Q: The target is a bacterial DUF4440 domain-containing protein, with the sequence MFFTKNKKNVRTFFLITLFATGMLINATAQNHNSEMEAQIKKVILDAEKAAAERNTEALEQLLHQDYRVIANRFKGSTGTTIMSREMYLDLMEAGKIGGTPYATDFKNILVHDHTATVELLWKANGKAAMHKFLALVQDENNQWKIISDVPVVL

The starting minibinder is SDDDDDDDDDDASDDFIIFIILAYFRQQYPDAPEEVEELEDLLIDFYDANRDNISDEDLAEIFRELQKKKTPEEAMEFLERYKERFEEQ

The predicted pose of the binder on its target:
């Protein structure tokens, strides 16, 4: 009786340990994916906060060296207007852009290898303000940087 | 919450349109930095003075008309004349 009880408990404990280990491995993989998306969201939100504060030093850490805003035929205009990283930072430093906090609604985050695309919506109260497509890249230090910002009007 | 801040956020897309027009001036007039700075200030002053009365459609019209101007002086003249529409009292 006593040995049989101990044998069943050892088998049950071993099976529970194997199942829990398998669940831990899956949970660790899901946490890794969630951490990548959380890192990407943090970079975007930190960049928006830095722009609201006109903190160009913080922006320099978050924007890829080849960062571009690309407005193509924006609001019925013709052609393509491109704001380079240098132009964006110069206008921000001069106080001519930035200084406004925005509400961000993330619609989709697609991560593949060292590249991500993000679809998001800026909200103004009672109105959809701006739809944006961002691209991010992971640098050689595994830090995510924003490399493009493509605004679309809804 | 976000609802309490909504009155100030009516111009969120308008801020972005202004941002694009500023970039356009620098792209269009790369050899005229002093004139571009004057254009930037004129646009910002106009927008700040008229935030409550200027529409997305007004800003889109402004941008389309600015794209037809060939010199910064023509662009400044246009913005001054457009500003007069909002100074009627």
């Amino acid at each position: 009786m006593f040995f049989t009880k101990n044998k069943k408990n050892v088998r049950t404990f071993f099976l529970i340990t194997l199942f829990a280990t398998g669940m831990l491995i899956n949970a660790t993989a899901q946490n890794h994916n969630s951490e990548m998306e959380a890192q990407i969201k943090k970079v975007i939100l930190d960049a928006e906060k830095a722009a609201a504060e006109r903190n160009t030093e913080a922006l320099e850490q978050l924007l890829h060296q080849d960062y571009r805003v690309i407005a193509n035929r924006f609001k019925g205009s013709t052609g393509t207007t491109i704001m380079s990283r240098e132009m964006y930072l110069d206008l921000m430093e001069a106080g001519k852009i930035g200084g406004t906090p925005y509400a961000t609604d993330f619609k989709n985050i697609l991560v593949h290898d060292h590249t991500a695309t993000v679809e998001l919506l800026w909200k103004a109260n009672g109105k959809a303000a701006m739809h944006k497509f961002l691209a991010l890249v992971q640098d050689e230090n595994n830090q995510w940087k924003i490399i493009s910002d493509v605004p679309v009007v809804l | 919450s976000d609802d309490d801040d909504d009155d100030d956020d009516d111009d969120a897309s308008d801020d972005f349109i202004i941002f694009i027009i500023l970039a356009y001036f620098r792209q269009q007039y790369p050899d005229a930095p002093e004139e571009v700075e004057e254009l930037e200030d004129l646009l910002i002053d106009f927008y700040d003075a008229n935030r409550d009365n200027i529409s997305d459609e007004d800003l889109a019209e402004i941008f389309r008309e600015l794209q037809k101007k060939k010199t910064p002086e023509e662009a400044m003249e246009f913005l001054e004349r457009y500003k007069e529409r909002f100074e009627e009292q």

A: All structures and outcomes here are computed, and none comes from a binding measurement.

Q: What do the binder replacements I20T and A60T do?

A: Predicted binding is about the same, so the starting design remains the parent. In helix 1, I20 packs against the target's A71, F74 and T81, and the smaller threonine keeps the latter two. In helix 3, A60 rests on target K75, which threonine only grazes.

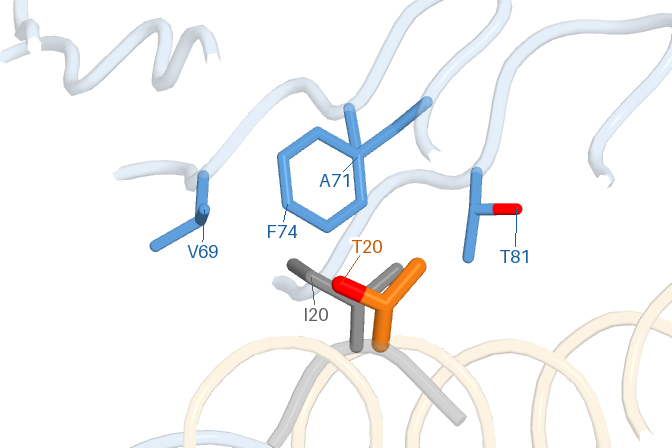
I20T near target A71, F74 and T81, with the old side chain gray, the new one orange and target residues blue. Each close-up shows one of several predicted models, with close polar atoms joined by dashes; the description keeps to bonds found in a majority of the models.

Q: What about A12F, D15L, A23W and R64S together?

A: This mutant scores far below the parent and has no reliable pose. In the parent, A12 and A23 sit against target Y102 and M83, D15 hydrogen-bonds to target T100, and R64 touches target G76. Large rings may not fit where the alanines sit, but no replacement can be singled out.

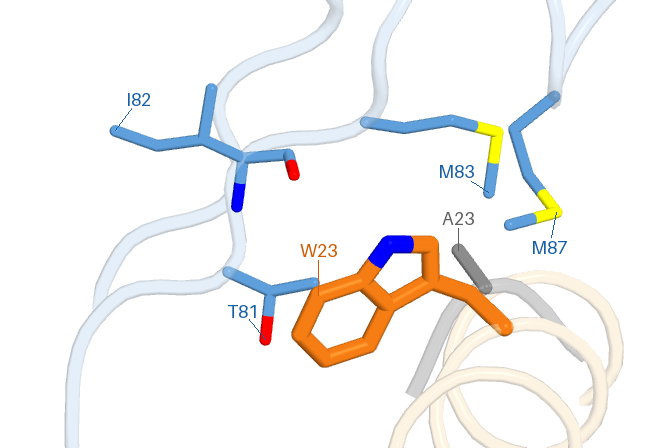
A23W beside target T81, I82, M83 and M87.

Q: And E40R with D41I, in helix 2?

A: The pair is predicted to destabilize the complex severely, leaving its arrangement uncertain. Both original acids form salt bridges with the target's K96. Arginine reverses one charge and isoleucine removes the other, so that lysine plausibly loses its attraction to this helix.

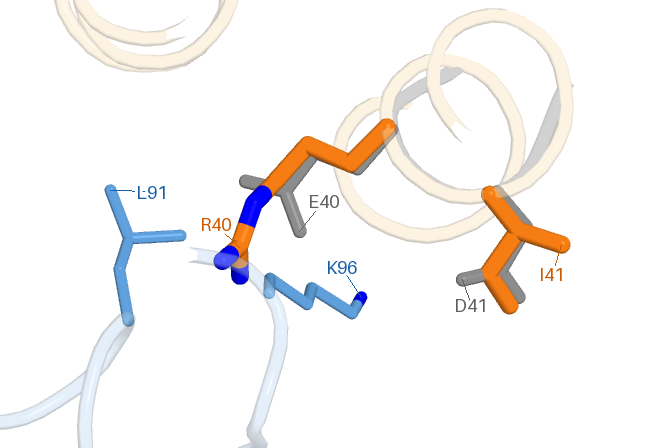
E40R and D41I, laid onto the parent's pose, near target L91 and K96.

Q: How does a mutant with I17R and R26Q fare?

A: It is expected to reduce affinity, and it cannot be placed with confidence. In the parent, I17 lies against target F74 and K75, and R26 against target M87 and L91. Arginine at 17 would bring a positive charge near a lysine, which may matter, though the shorter glutamine at 26 could also contribute.

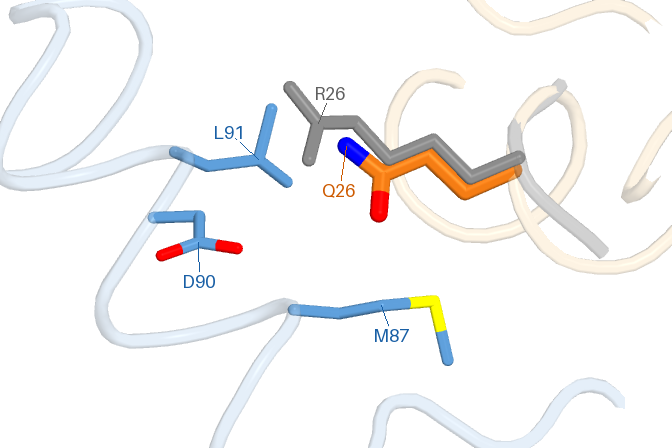
R26Q beside target M87, D90 and L91.

Q: What happens with S13Q and F19M?

A: Together they are predicted to strengthen binding greatly, and this mutant becomes the parent. S13 only brushes target A129 and M130, whereas glutamine hydrogen-bonds to the backbone of target A129 and L154 and packs against A129 and V153. Methionine at 19 keeps target M83 and I97 but gives up V69 and Y88. Glutamine's longer polar reach looks the likelier source of the gain, although it is not tried alone.

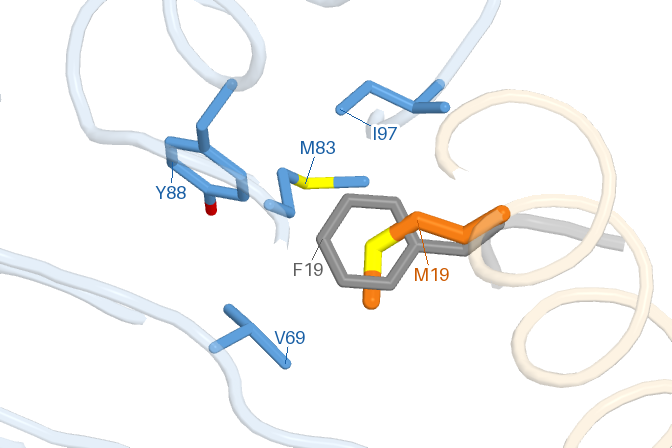
F19M among target V69, M83, Y88 and I97.

Q: What comes of Y24H, R26E, Q27L and R64Q?

A: Expected affinity hardly changes, and the parent stays. Position 24 loses a marginal contact with target T81. Glutamate at 26 keeps target M87 and loses L91, while removing a positive charge near K96. Leucine at 27 trades hydrogen bonds to the backbone of target T80 and I82 for packing on M87, and position 64 moves its hydrogen bond from target K75 to G76. Gains and losses may cancel.

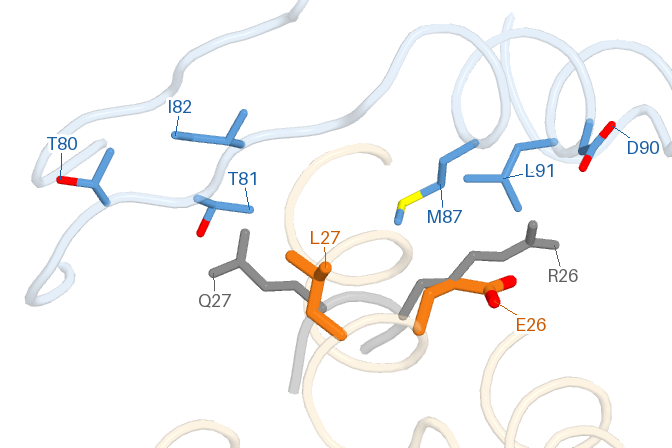
Q27L and R26E near target T80, I82, M87 and L91.

Q: What about A12Y with E40W?

A: These are predicted to impair binding badly. A12 packs against target Y102 and hydrogen-bonds to it through the backbone, but tyrosine finds no lasting contact. Tryptophan at 40 gives up the salt bridge to target K96 and lies against M87 and L91 instead. That greasy contact apparently cannot make up for the losses.

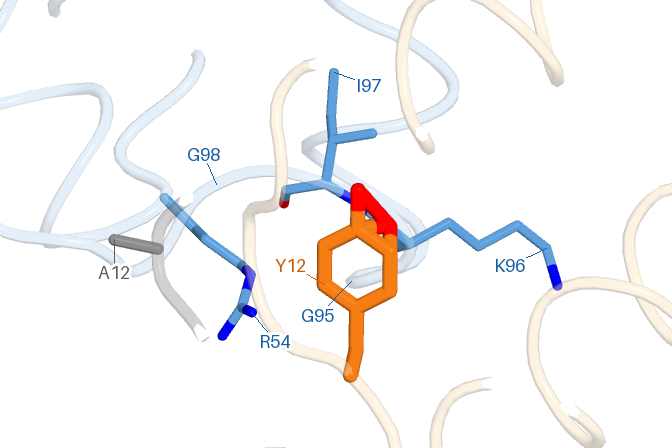
A12Y, with the old binder laid onto the new pose, near target R54, K96, I97 and G98.

Q: How do F16D and R26V compare with the parent?

A: The mutant scores far below it. F16 nestles among target F74, M130 and P151. Aspartate keeps only M130, though it gains a salt bridge to target K132. Valine at 26 retains target M87 and loses L91. Since R26E also loses L91 in a mutant with little net change, the charge in the hydrophobic site at 16 is the stronger suspect.

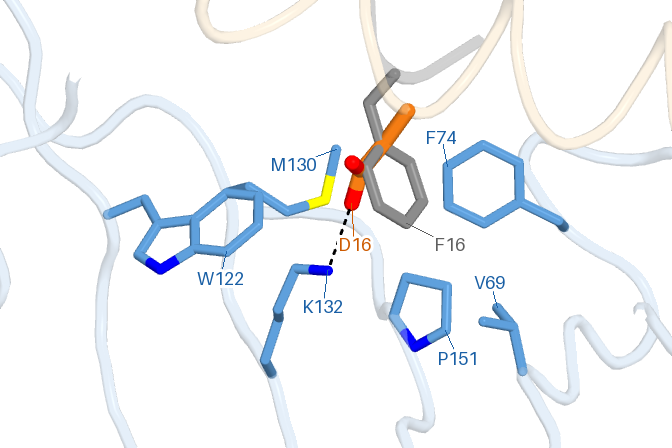
F16D among target F74, M130, K132 and P151.

Q: And F16M with D41S?

A: Binding is predicted to stay much as it is, so neither is carried forward. Methionine keeps target F74, M130 and P151 and adds W122, suggesting that this site needs hydrophobic bulk more than a ring. Serine at 41 loses its salt bridge to target K96, a loss that seems tolerable with E40 still present.

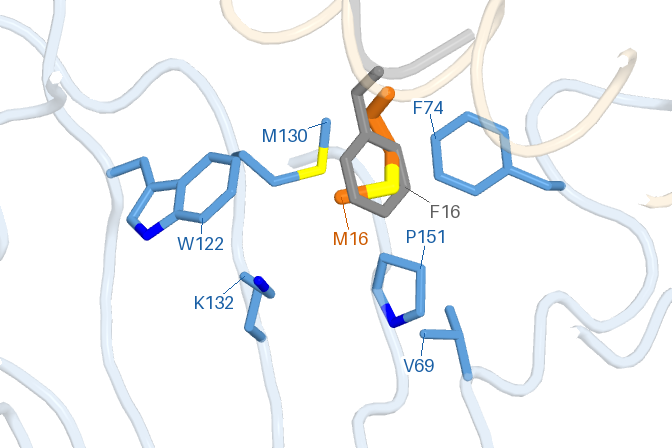
F16M among target F74, W122, M130 and P151.

Q: What is the effect of A23K and E40N?

A: A large drop in affinity is expected, and no dependable pose emerges. Lysine puts a long, charged side chain where alanine meets target M83, while asparagine removes the charge that pairs with target K96. Either could be responsible.

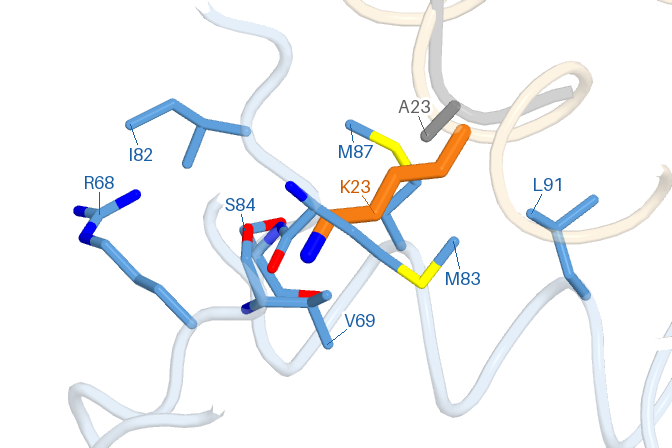
A23K, laid onto the parent's pose, near target I82, M83, M87 and L91.

Q: What do N53K and R64A do?

A: They score level with the parent, which is retained. Loop position 53 makes no steady contact with either side chain. Alanine at 64 still touches target G76 but lacks arginine's hydrogen bond to the backbone of K75, so that bond appears dispensable.

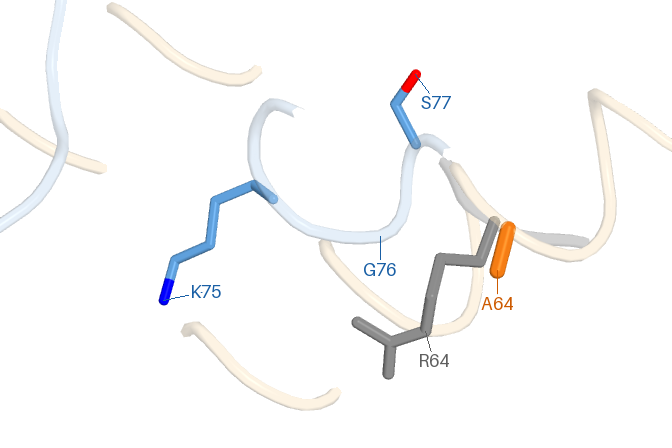
R64A beside target K75, G76 and S77.

Q: What about M19F, Q27N, F63Q and R64V?

A: This combination is predicted to improve binding, and it becomes the parent. The restored phenylalanine at 19 adds target V69, Y88 and L91 to methionine's contacts with M83 and I97. The other three positions loosen their hold: 27 loses its hydrogen bonds to target T80 and I82, 63 its packing on F74 and S77, and 64 its bond to K75. Fuller hydrophobic packing at 19 is a reasonable explanation, but it is not isolated.

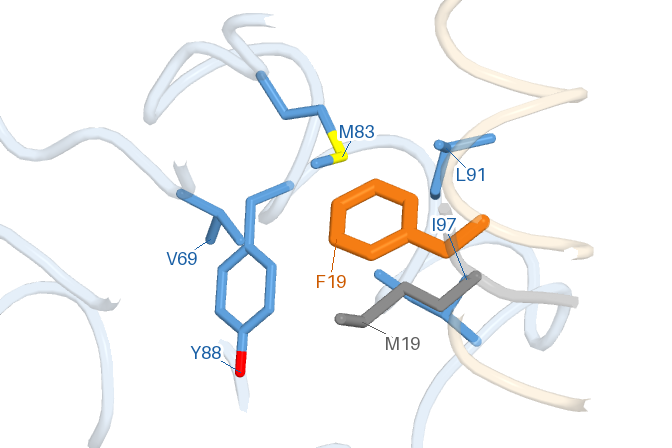
M19F among target V69, M83, Y88, L91 and I97.

Q: How do L22A and E37Q fare?

A: They are predicted to weaken binding sharply. Position 22 still touches target L91, and position 37 still only skims target K96. Elsewhere, binder Q13 loses its hold on target L154, and binder F16 loses target A71. The contacts at the replaced positions do not explain a drop this large.

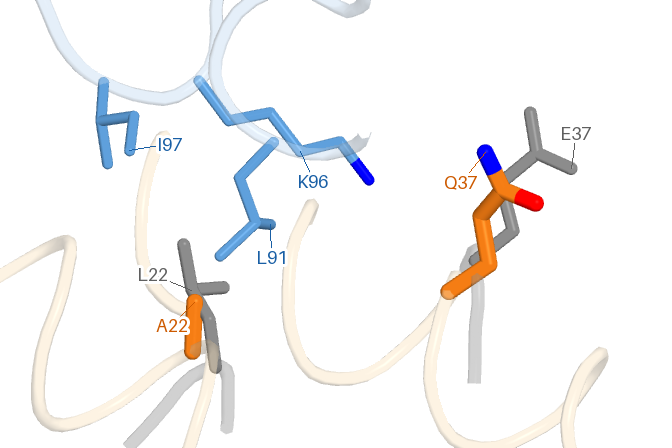
L22A and E37Q near target L91, K96 and I97.

Q: And D4K with D56S?

A: No real change in affinity is expected, and the parent stands. Position 4 has no stable target contact before or after. In helix 3, serine replaces the salt bridge to target K75 with a hydrogen bond, so a neutral polar partner seems sufficient there.

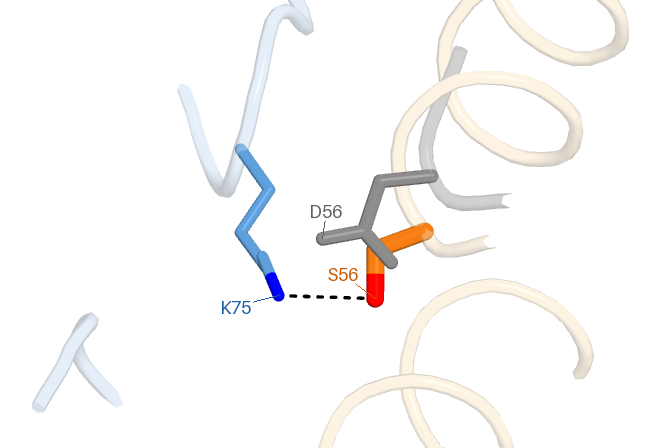
D56S beside target K75.

Q: What happens with D15N, F19I, I20V and I44T?

A: The set is predicted to destabilize the complex considerably, and the binder shifts position. Isoleucine at 19 keeps target M83 and I97 but loses V69, Y88 and L91. Positions 20 and 44 keep their partners, while 15 loses faint contacts with target T100 and Y102. Methionine makes the same reduced contacts at 19 in a successful mutant, so isoleucine's branched shape or the combined trimming of side chains may matter more.

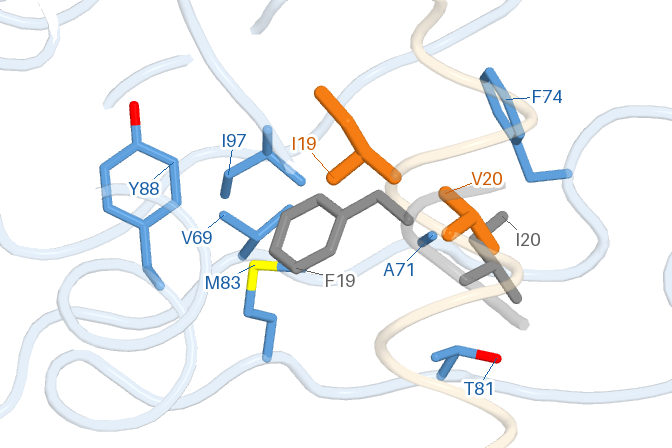
F19I and I20V near target V69, F74, M83, Y88 and I97.

Q: What do D8P and D9E bring?

A: Predicted binding is essentially unchanged, and the parent is kept. Proline packs against target A124 and K127, where D8 only brushes N125. Position 9 moves from target K127 and A129 to L154, while binder Q13 loses its contacts with L154. This end of helix 1 seems able to exchange partners at little cost.

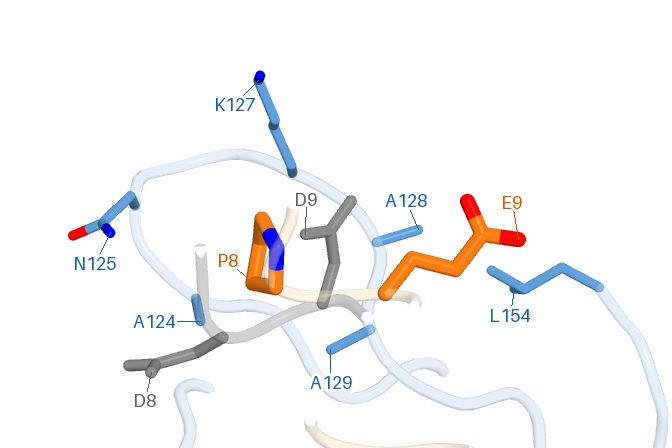
D9E and D8P near target A124, K127, A129 and L154.

Q: What about D7S, A12I, Q63H and K83R?

A: This mutant scores far below the parent. Binder positions 7 and 83 make no steady target contact, and histidine at 63 settles against target S77. Isoleucine at 12 adds target A124 to Y102, A129 and M130. Meanwhile binder Q13 loses target F74, M130 and its bond to L154, and bonds to K75 and A129 instead. Extra bulk at 12 may disturb its neighbor, though the other replacements cannot be excluded.

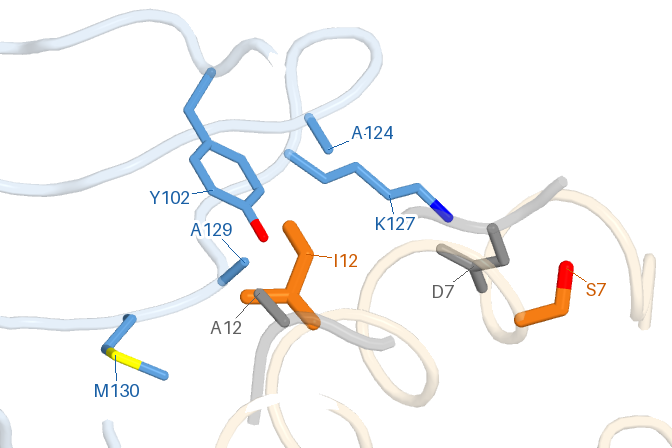
A12I and D7S near target Y102, A124, A129 and M130.

Q: Which design is best overall, and what does this target want from a binder?

A: The best carries S13Q, Q27N, F63Q and R64V, with phenylalanine back at 19. It has a confidently predicted interface and scores far above the start. Its sequence is SDDDDDDDDDDAQDDFIIFIILAYFRNQYPDAPEEVEELEDLLIDFYDANRDNISDEDLAEIQVELQKKKTPEEAMEFLERYKERFEEQ

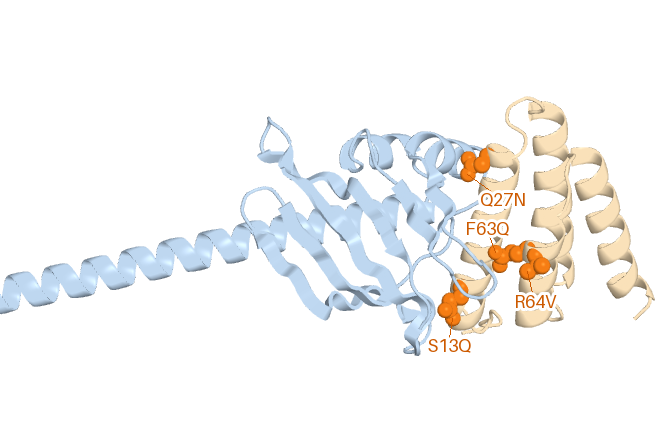
The final complex, with the target pale blue, the binder pale orange and side chains that differ from the start as orange spheres.

The predictions favor a hydrophobic face on binder helix 1. Position 16 suits phenylalanine or methionine against target F74, M130 and P151, and aspartate is best avoided. Position 19 packs most fully as phenylalanine, reaching target V69, M83, Y88, L91 and I97. I17, I20 and L22 complete the face, with threonine tolerated at 20. Glutamine at 13, able to reach the target backbone at L154, features in both improved designs.

The predictions also favor keeping alanine at binder positions 12 and 23, and glutamate at 40 opposite target K96. Every mutant that enlarges either alanine or replaces that glutamate scores far lower, although each carries other replacements too. The mutant combining L22A and E37Q warrants similar caution. Binder positions 27, 56, 63 and 64 appear more forgiving, and D41 seems replaceable by serine while E40 remains.